A binder at this site on the respiratory nitrate reductase chaperone NarJ, from Seleniivibrio woodruffii, faced two kinds of chemistry. The target's helices presented nonpolar side chains, which tend to favor burial, close to acidic ones, which are costly to take out of water without a polar partner.

Target sequence: MNGITELYSRLLKYPSDETILMQIAAETGADVSQYSLSRLQEEYVECFDFNPKAALTLTTHTAGNDSEKSDLMETMNALLCCYEIARTDNASPDYIPDVLSAYCLAVASEEEQEALIFLTDILLKGCGNIRTALKKGIYADLMKKLCSILESEVRYA

Starting minibinder, 86 residues: GRELFRAYKKENRALYKVYKPKAQKALAELNDAQAASPGDRRQEKRNLKKYLRDLLRAYIEYQAKLRVAKAAYRAATGLDPDDLDD

Nothing was measured at the bench: all structures and binding outcomes were computed. A script chose the replacements, applying each set to the best design so far. Throughout, replaced residues belong to the binder, and the partners they touch belong to the target.

## Step 1: N12D, K20F, R67Q

On the binder's first helix, Asn12 had no lasting partner and Lys20 formed a salt bridge with the target's Asp71. On the second helix, Arg67 paired with Asp121. If these replacements went ahead, the prediction ran, the starting design would remain the better binder.

Phe20 only grazed Asp71, Gln67 held nothing, and Asp12 sat near the like-charged Glu68. Lost salt bridges and added repulsion were both plausible costs, though their shares could not be separated.

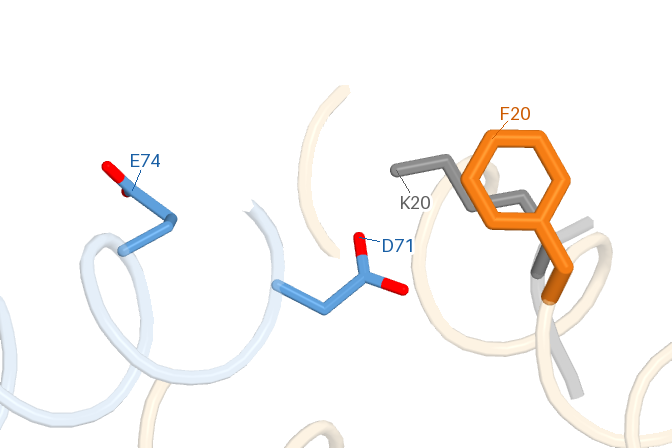
K20F is shown with the old side chain in gray, the new one in orange, and target Asp71 and Glu74 in blue. Throughout, dashed lines are the polar contacts of just the one model drawn; the text counts only contacts that most of the models share.

## Step 2: K20F, Y62G, R67N

The same two salt-bridging residues were replaced, along with Tyr62, a second-helix residue without a regular partner. Following these changes, the modelled complex was far less stable.

The binder shifted, with Phe20 resting against Asp71 and Glu74, while Gly62 and Asn67 stayed unengaged. Binder Tyr16 and Tyr19 lost contacts with Asp71, and binder Tyr59 traded packing on Leu72 for a hydrogen bond to Asp121. Besides the loss of charge pairs, flexible glycine may have unsettled the helix.

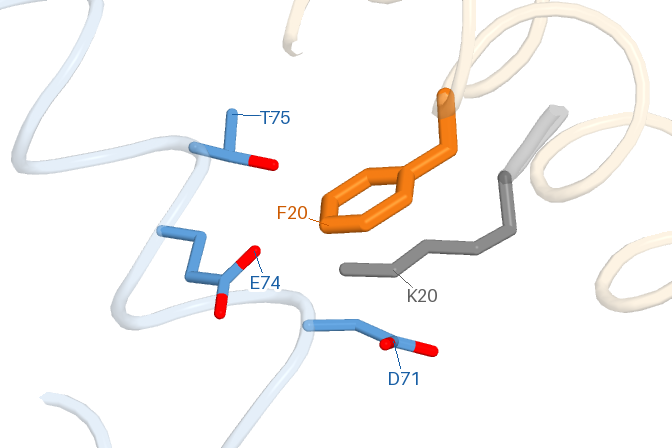
K20F appears with target Asp71, Glu74 and Thr75, with the old binder laid onto the new pose.

## Step 3: Y19E, K20Q, K49L

Tyr19 and Lys20 both engaged the target's Asp71, while Lys49 on the second helix brushed Cys82. What the replacements produced was essentially unaltered predicted binding, and they were not kept.

Glu19 lost contact and Gln20 scarcely reached Ser67, but Leu49 settled against Cys82. Binder Tyr16 and Tyr51 gained contacts, while binder Arg67 lost its salt bridge. Gains may have offset losses, so the tie did not show that each replacement was harmless.

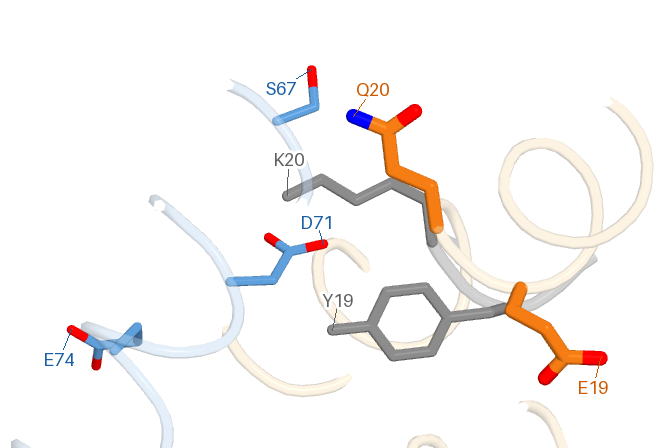
K20Q and Y19E are shown near target Ser67, Asp71 and Glu74.

## Step 4: K9R, D54Q, L84D

Lys9 on the first helix, Asp54 on the second and Leu84 in a loop had no persistent contact with the target. Within the binder, these changes did not appreciably alter predicted affinity, and they were set aside. The new side chains found no partners either, which probably explained the tie.

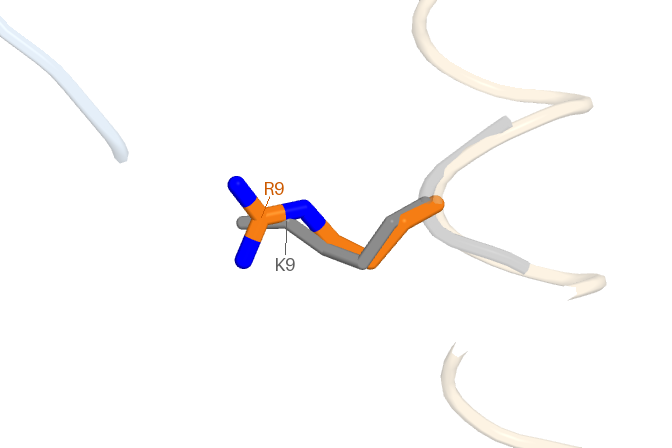
K9R is shown, with no target residue close enough to draw.

## Step 5: L56I, I60R, Y62F

Along the second helix, Leu56 lay against the target's Glu114, Ala115 and Phe118, Ile60 met Glu114 and Ile117, and Tyr62 was unengaged. The thing to know about this set was that it strengthened the predicted interaction, so all three replacements were carried forward.

Ile56 retained Ala115 and Phe118, and Phe62 reached Glu68. Arg60 lay along Glu114 and Phe118 and formed a salt bridge with the former. Arginine's long stem and charged tip plausibly suited this mixed patch, but no replacement could take sole credit here. Among other changes, binder Tyr19 gained a hydrogen bond to Asp71 and binder Arg53 paired with Glu111, while binder Lys45 and Arg67 lost their salt bridges.

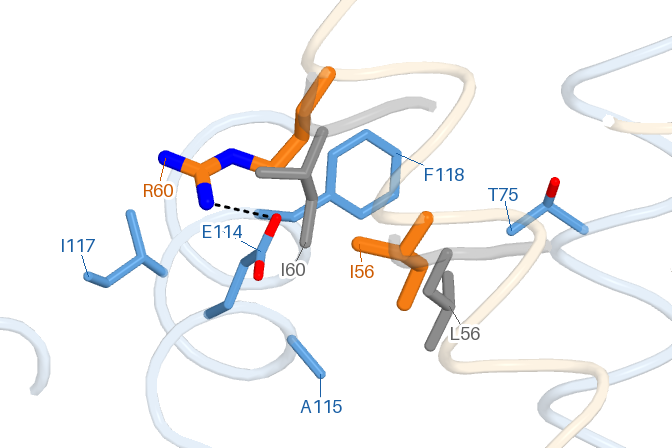
L56I and I60R are shown among target Thr75, Glu114, Ala115, Ile117 and Phe118.

## Step 6: L52V, R57Y, L66F

On the second helix, Leu52 nestled against the target's Ala78 and Leu79, Arg57 paired with Glu112 and Glu114, and Leu66 skimmed Glu68. With these replacements made, the best design so far was expected to remain much the better binder.

Val52 kept both partners, Tyr57 touched Glu114 without pairing charges, and Phe66 had no stable contact. Removing a positive charge beside two glutamates was one likely cost, and the shorter valine may also have fitted less snugly.

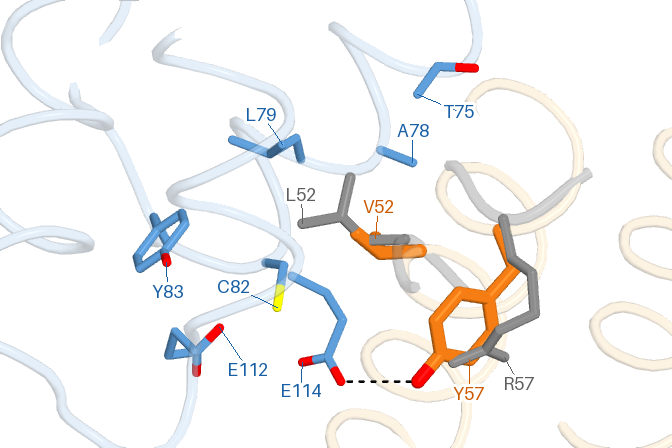
L52V and R57Y appear with target residues including Ala78, Leu79, Glu112 and Glu114.

## Step 7: R13D

Arg13, on the first helix, made no sustained contact with the target. Following R13D, the complex was predicted to be about equally stable, and the replacement was not retained. Asp13 was just as unengaged, suggesting that even a charge reversal mattered little at this position.

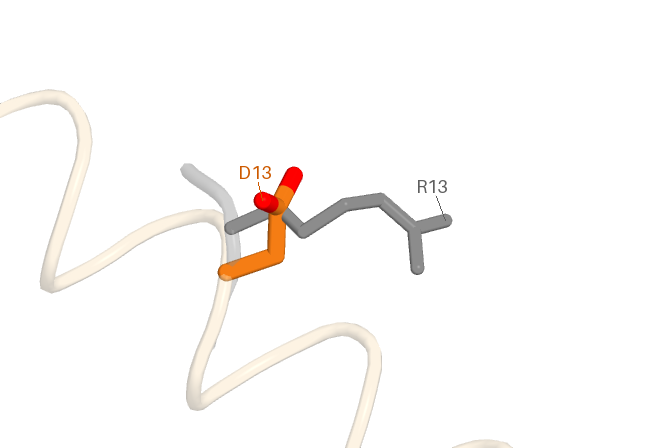
R13D is shown without target residues, none being near enough to draw.

## Step 8: Y19H

Tyr19 both leaned on the target's Asp71 and hydrogen-bonded to it. What Y19H produced was weaker predicted binding.

His19 kept the hydrogen bond but lost the packing, so the larger ring probably contributed useful surface contact. A similar loss in step 3 may have been masked by the accompanying replacements.

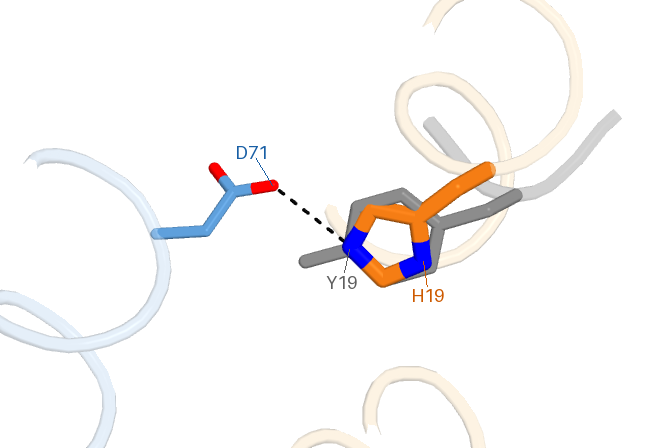
Y19H is shown beside target Asp71.

## Step 9: L48A, L55H, R60F

On the second helix, Leu48 covered the target's Cys81 and Cys82, and Leu55 lightly touched Glu74, Thr75 and Ala78. Arg60 engaged Glu114 and Phe118. These changes sharply decreased the binder's predicted affinity.

The binder could not be placed reliably, so there were no new contacts to interpret. Lost nonpolar surface and a lost charge were both possible causes.

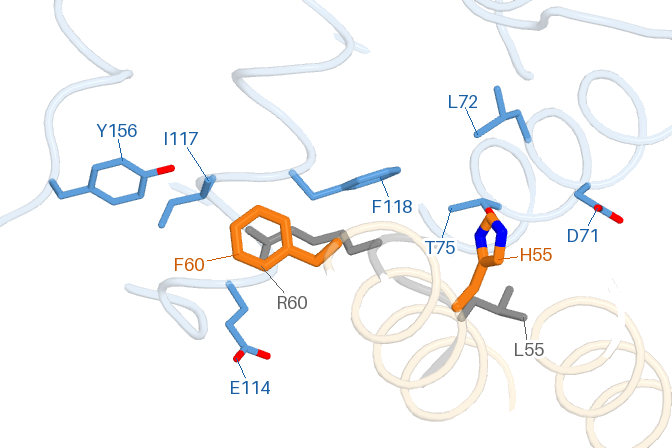
L55H and R60F appear with target residues including Leu72, Thr75, Glu114 and Phe118.

## Step 10: Y19R, R53L, Y59A

Tyr19 engaged the target's Asp71. On the second helix, Arg53 paired with Glu111 and Glu112, while Tyr59 lay against Leu72 and Phe118 and hydrogen-bonded to Glu68. The main point about this set was that it greatly weakened the modelled interaction.

Arg19 gained a salt bridge to Asp71, but binder Lys20 lost its own. Leu53 merely rested on Glu112, and Ala59 retained only Phe118. The missing aromatic bulk and lost charge pairs probably outweighed the new bridge.

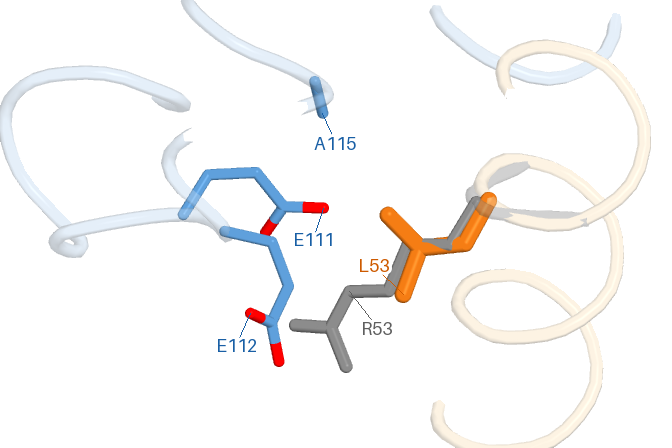
R53L is shown near target Glu111, Glu112 and Ala115.

## Step 11: L52W, I56L, R60N

Leu52 sat against the target's Ala78 and Leu79, Ile56 against Ala115 and Phe118, and Arg60 against Glu114 and Phe118. If these replacements went ahead, the best design so far would be the better binder by a wide predicted margin.

Trp52 met Cys82, Glu112 and Ala115 instead of the leucine's partners. Leu56 spread its contacts more widely, and Asn60 hydrogen-bonded to Glu114 in place of the salt bridge. Tryptophan may have been too large for the original niche, and the broader contact apparently did not make up for what was lost.

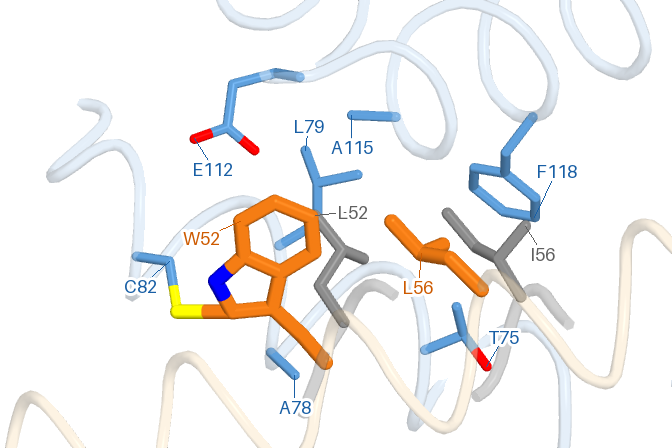
L52W and I56L appear with target residues including Ala78, Leu79, Cys82, Ala115 and Phe118.

## Step 12: K20Y

Lys20, the salt-bridge partner of the target's Asp71, was now replaced alone. Following K20Y, the computed complex was less stable.

Tyr20 found no lasting partner, and binder Tyr19 lost its hydrogen bond to Asp71. This suggested that the positive charge was useful, and that its removal in step 3 had been compensated elsewhere.

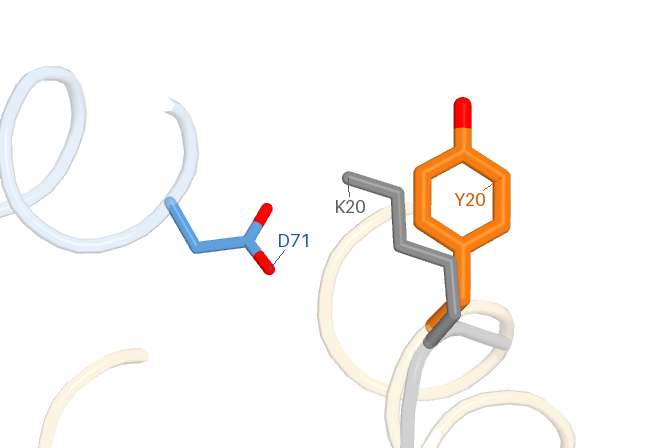
K20Y is shown with target Asp71.

## Step 13: L52K, R57K, Q63R

Leu52 contacted the target's Ala78 and Leu79, Arg57 bridged to Glu112 and Glu114, and Gln63, further along that helix, grazed Glu68. What these replacements yielded was weaker predicted binding.

The binder adopted a different pose, in which Lys52 brushed Phe50, Lys57 was unengaged and Arg63 paired with Glu42. The cost of burying a lysine against a nonpolar patch may have driven the move.

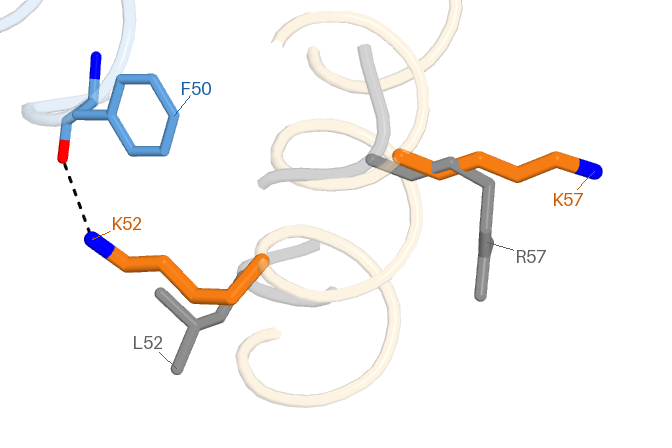
L52K and R57K appear with target Phe50, with the old binder superimposed on the new pose.

## Step 14: L48A

Leu48, which covered the target's Cys81 and Cys82, was shortened with no accompanying replacement. Within the binder, this change greatly decreased predicted affinity.

As in step 9, no trustworthy pose emerged, leaving the structural explanation uncertain. L48A was nevertheless sufficient for a large loss, suggesting that leucine's reach onto the fairly nonpolar cysteines helped anchor the binder.

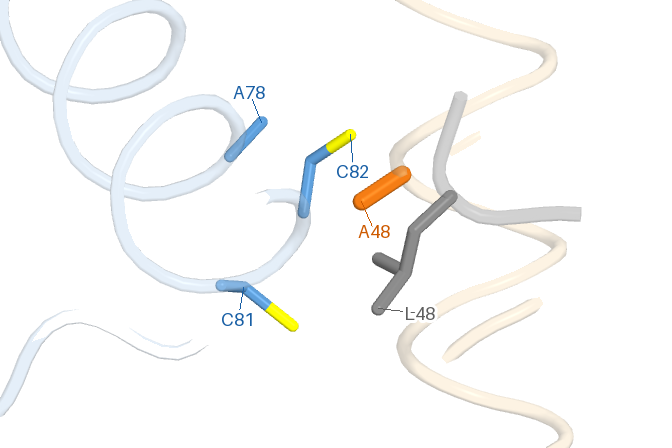
L48A is shown with target Ala78, Cys81 and Cys82.

## Step 15: R60I

Arg60, which paired with the target's Glu114 and touched Phe118, was returned to isoleucine. The thing to know about this reversal was that it weakened the predicted interaction.

Ile60 rested on Glu114 and Ile117 but offered no complementary charge. This isolated one part of step 5 and supported a real contribution from arginine in the model, probably through its salt bridge.

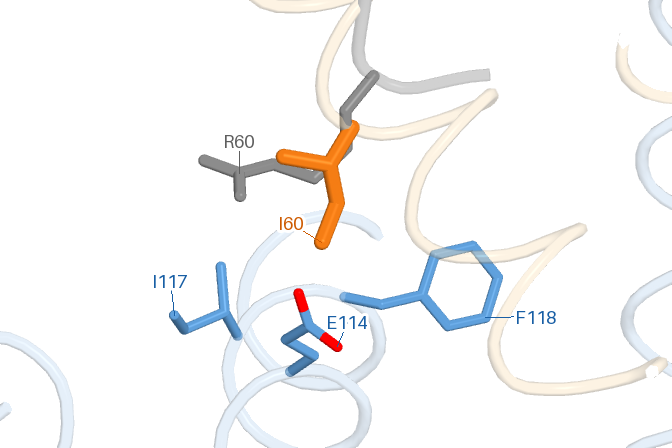
R60I is shown beside target Glu114, Ile117 and Phe118.

## Step 16: A23L

Ala23 sat one helical turn beyond the binder's Tyr19 and Lys20, without a steady partner. If A23L went ahead, the prediction indicated, the best design so far would be outperformed. The replacement was carried forward.

Leu23 reached the target's Asp71, plausibly extending the contact surface while sparing the neighboring salt bridge. Other contacts rearranged too: binder Tyr16 met Glu68 and binder Lys45 regained Glu84, while the losses included binder Tyr19's hydrogen bond and binder Arg53's bridge to Glu111.

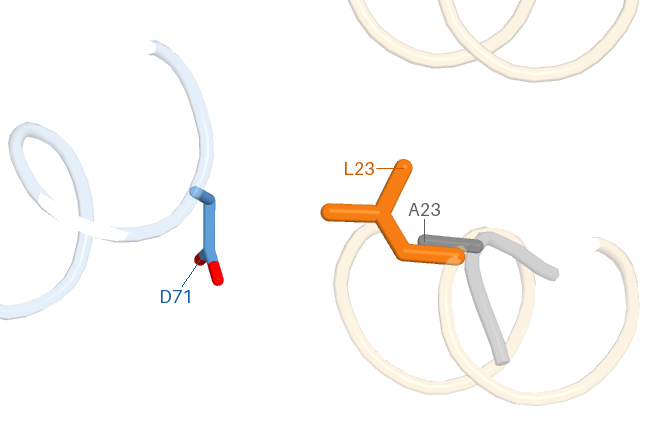
A23L is shown next to target Asp71.

## Step 17: L23V, K49R, R57Y

Leu23 lay against the target's Asp71, Lys49 touched Cys82, and Arg57 paired with Glu114. Following these replacements, the complex was predicted to be far less stable.

Val23 fell short of Asp71. Arg49 kept Cys82 and added a salt bridge to Glu111, while Tyr57 touched Glu114 and hydrogen-bonded to Glu112. The shorter reach at binder position 23 and the lost charge at 57 probably outweighed the gains, although R57Y was never tested alone.

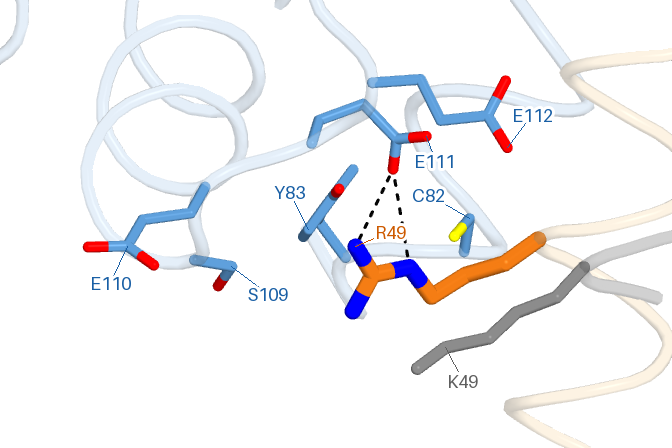
K49R appears with target residues including Cys82, Tyr83, Glu111 and Glu112.

## What the target wanted

The best design overall carried A23L, L56I, I60R and Y62F, and was predicted, with a confidently modelled interface, to bind far better than the start.

Final sequence: GRELFRAYKKENRALYKVYKPKLQKALAELNDAQAASPGDRRQEKRNLKKYLRDLIRAYREFQAKLRVAKAAYRAATGLDPDDLDD

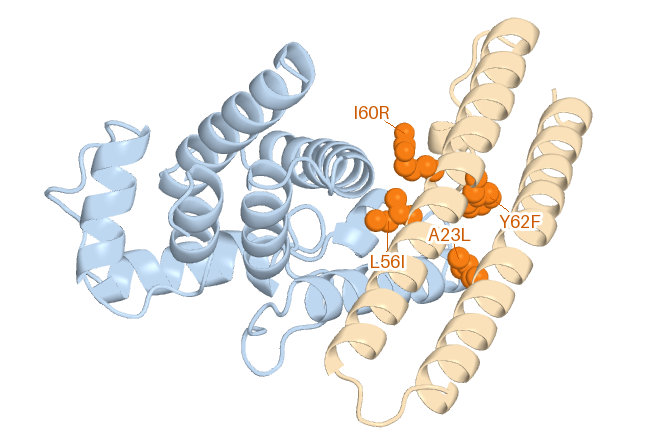
The whole final complex is shown with the target in pale blue, the binder in pale orange, and side chains that differ from the start as orange spheres.

The predictions favored a nonpolar strip along the binder's second helix. Leu48, the best supported of these residues, covered the target's Cys81 and Cys82. Binder Leu52 met Ala78, Leu79 and Cys82, Ile56 met Ala115 and Phe118, and aromatic Tyr59 met Leu72, Phe118 and Ile122. Binder Tyr51, Leu55 and Phe62 extended this surface, though their individual worth was not tested.

Around that strip, the predictions favored positive side chains facing the target's acids, most clearly binder Lys20 at Asp71 and Arg60 at Glu114, with Arg57 and Lys45 adding salt bridges. They also favored enclosing the target's Asp71 with sizeable side chains from the first helix: Tyr16, Tyr19 and Leu23.

The predictions argued against shrinking binder Leu48 or Tyr19, and against removing the charge at 20 or 60. Less directly, combined replacements warned against tyrosine at 57, alanine at 59, glycine at 62, valine at 23, and a smaller, bulkier or charged residue at 52. The replacements at binder positions 9, 13, 54 and 84, which stayed out of contact, offered no predicted gain.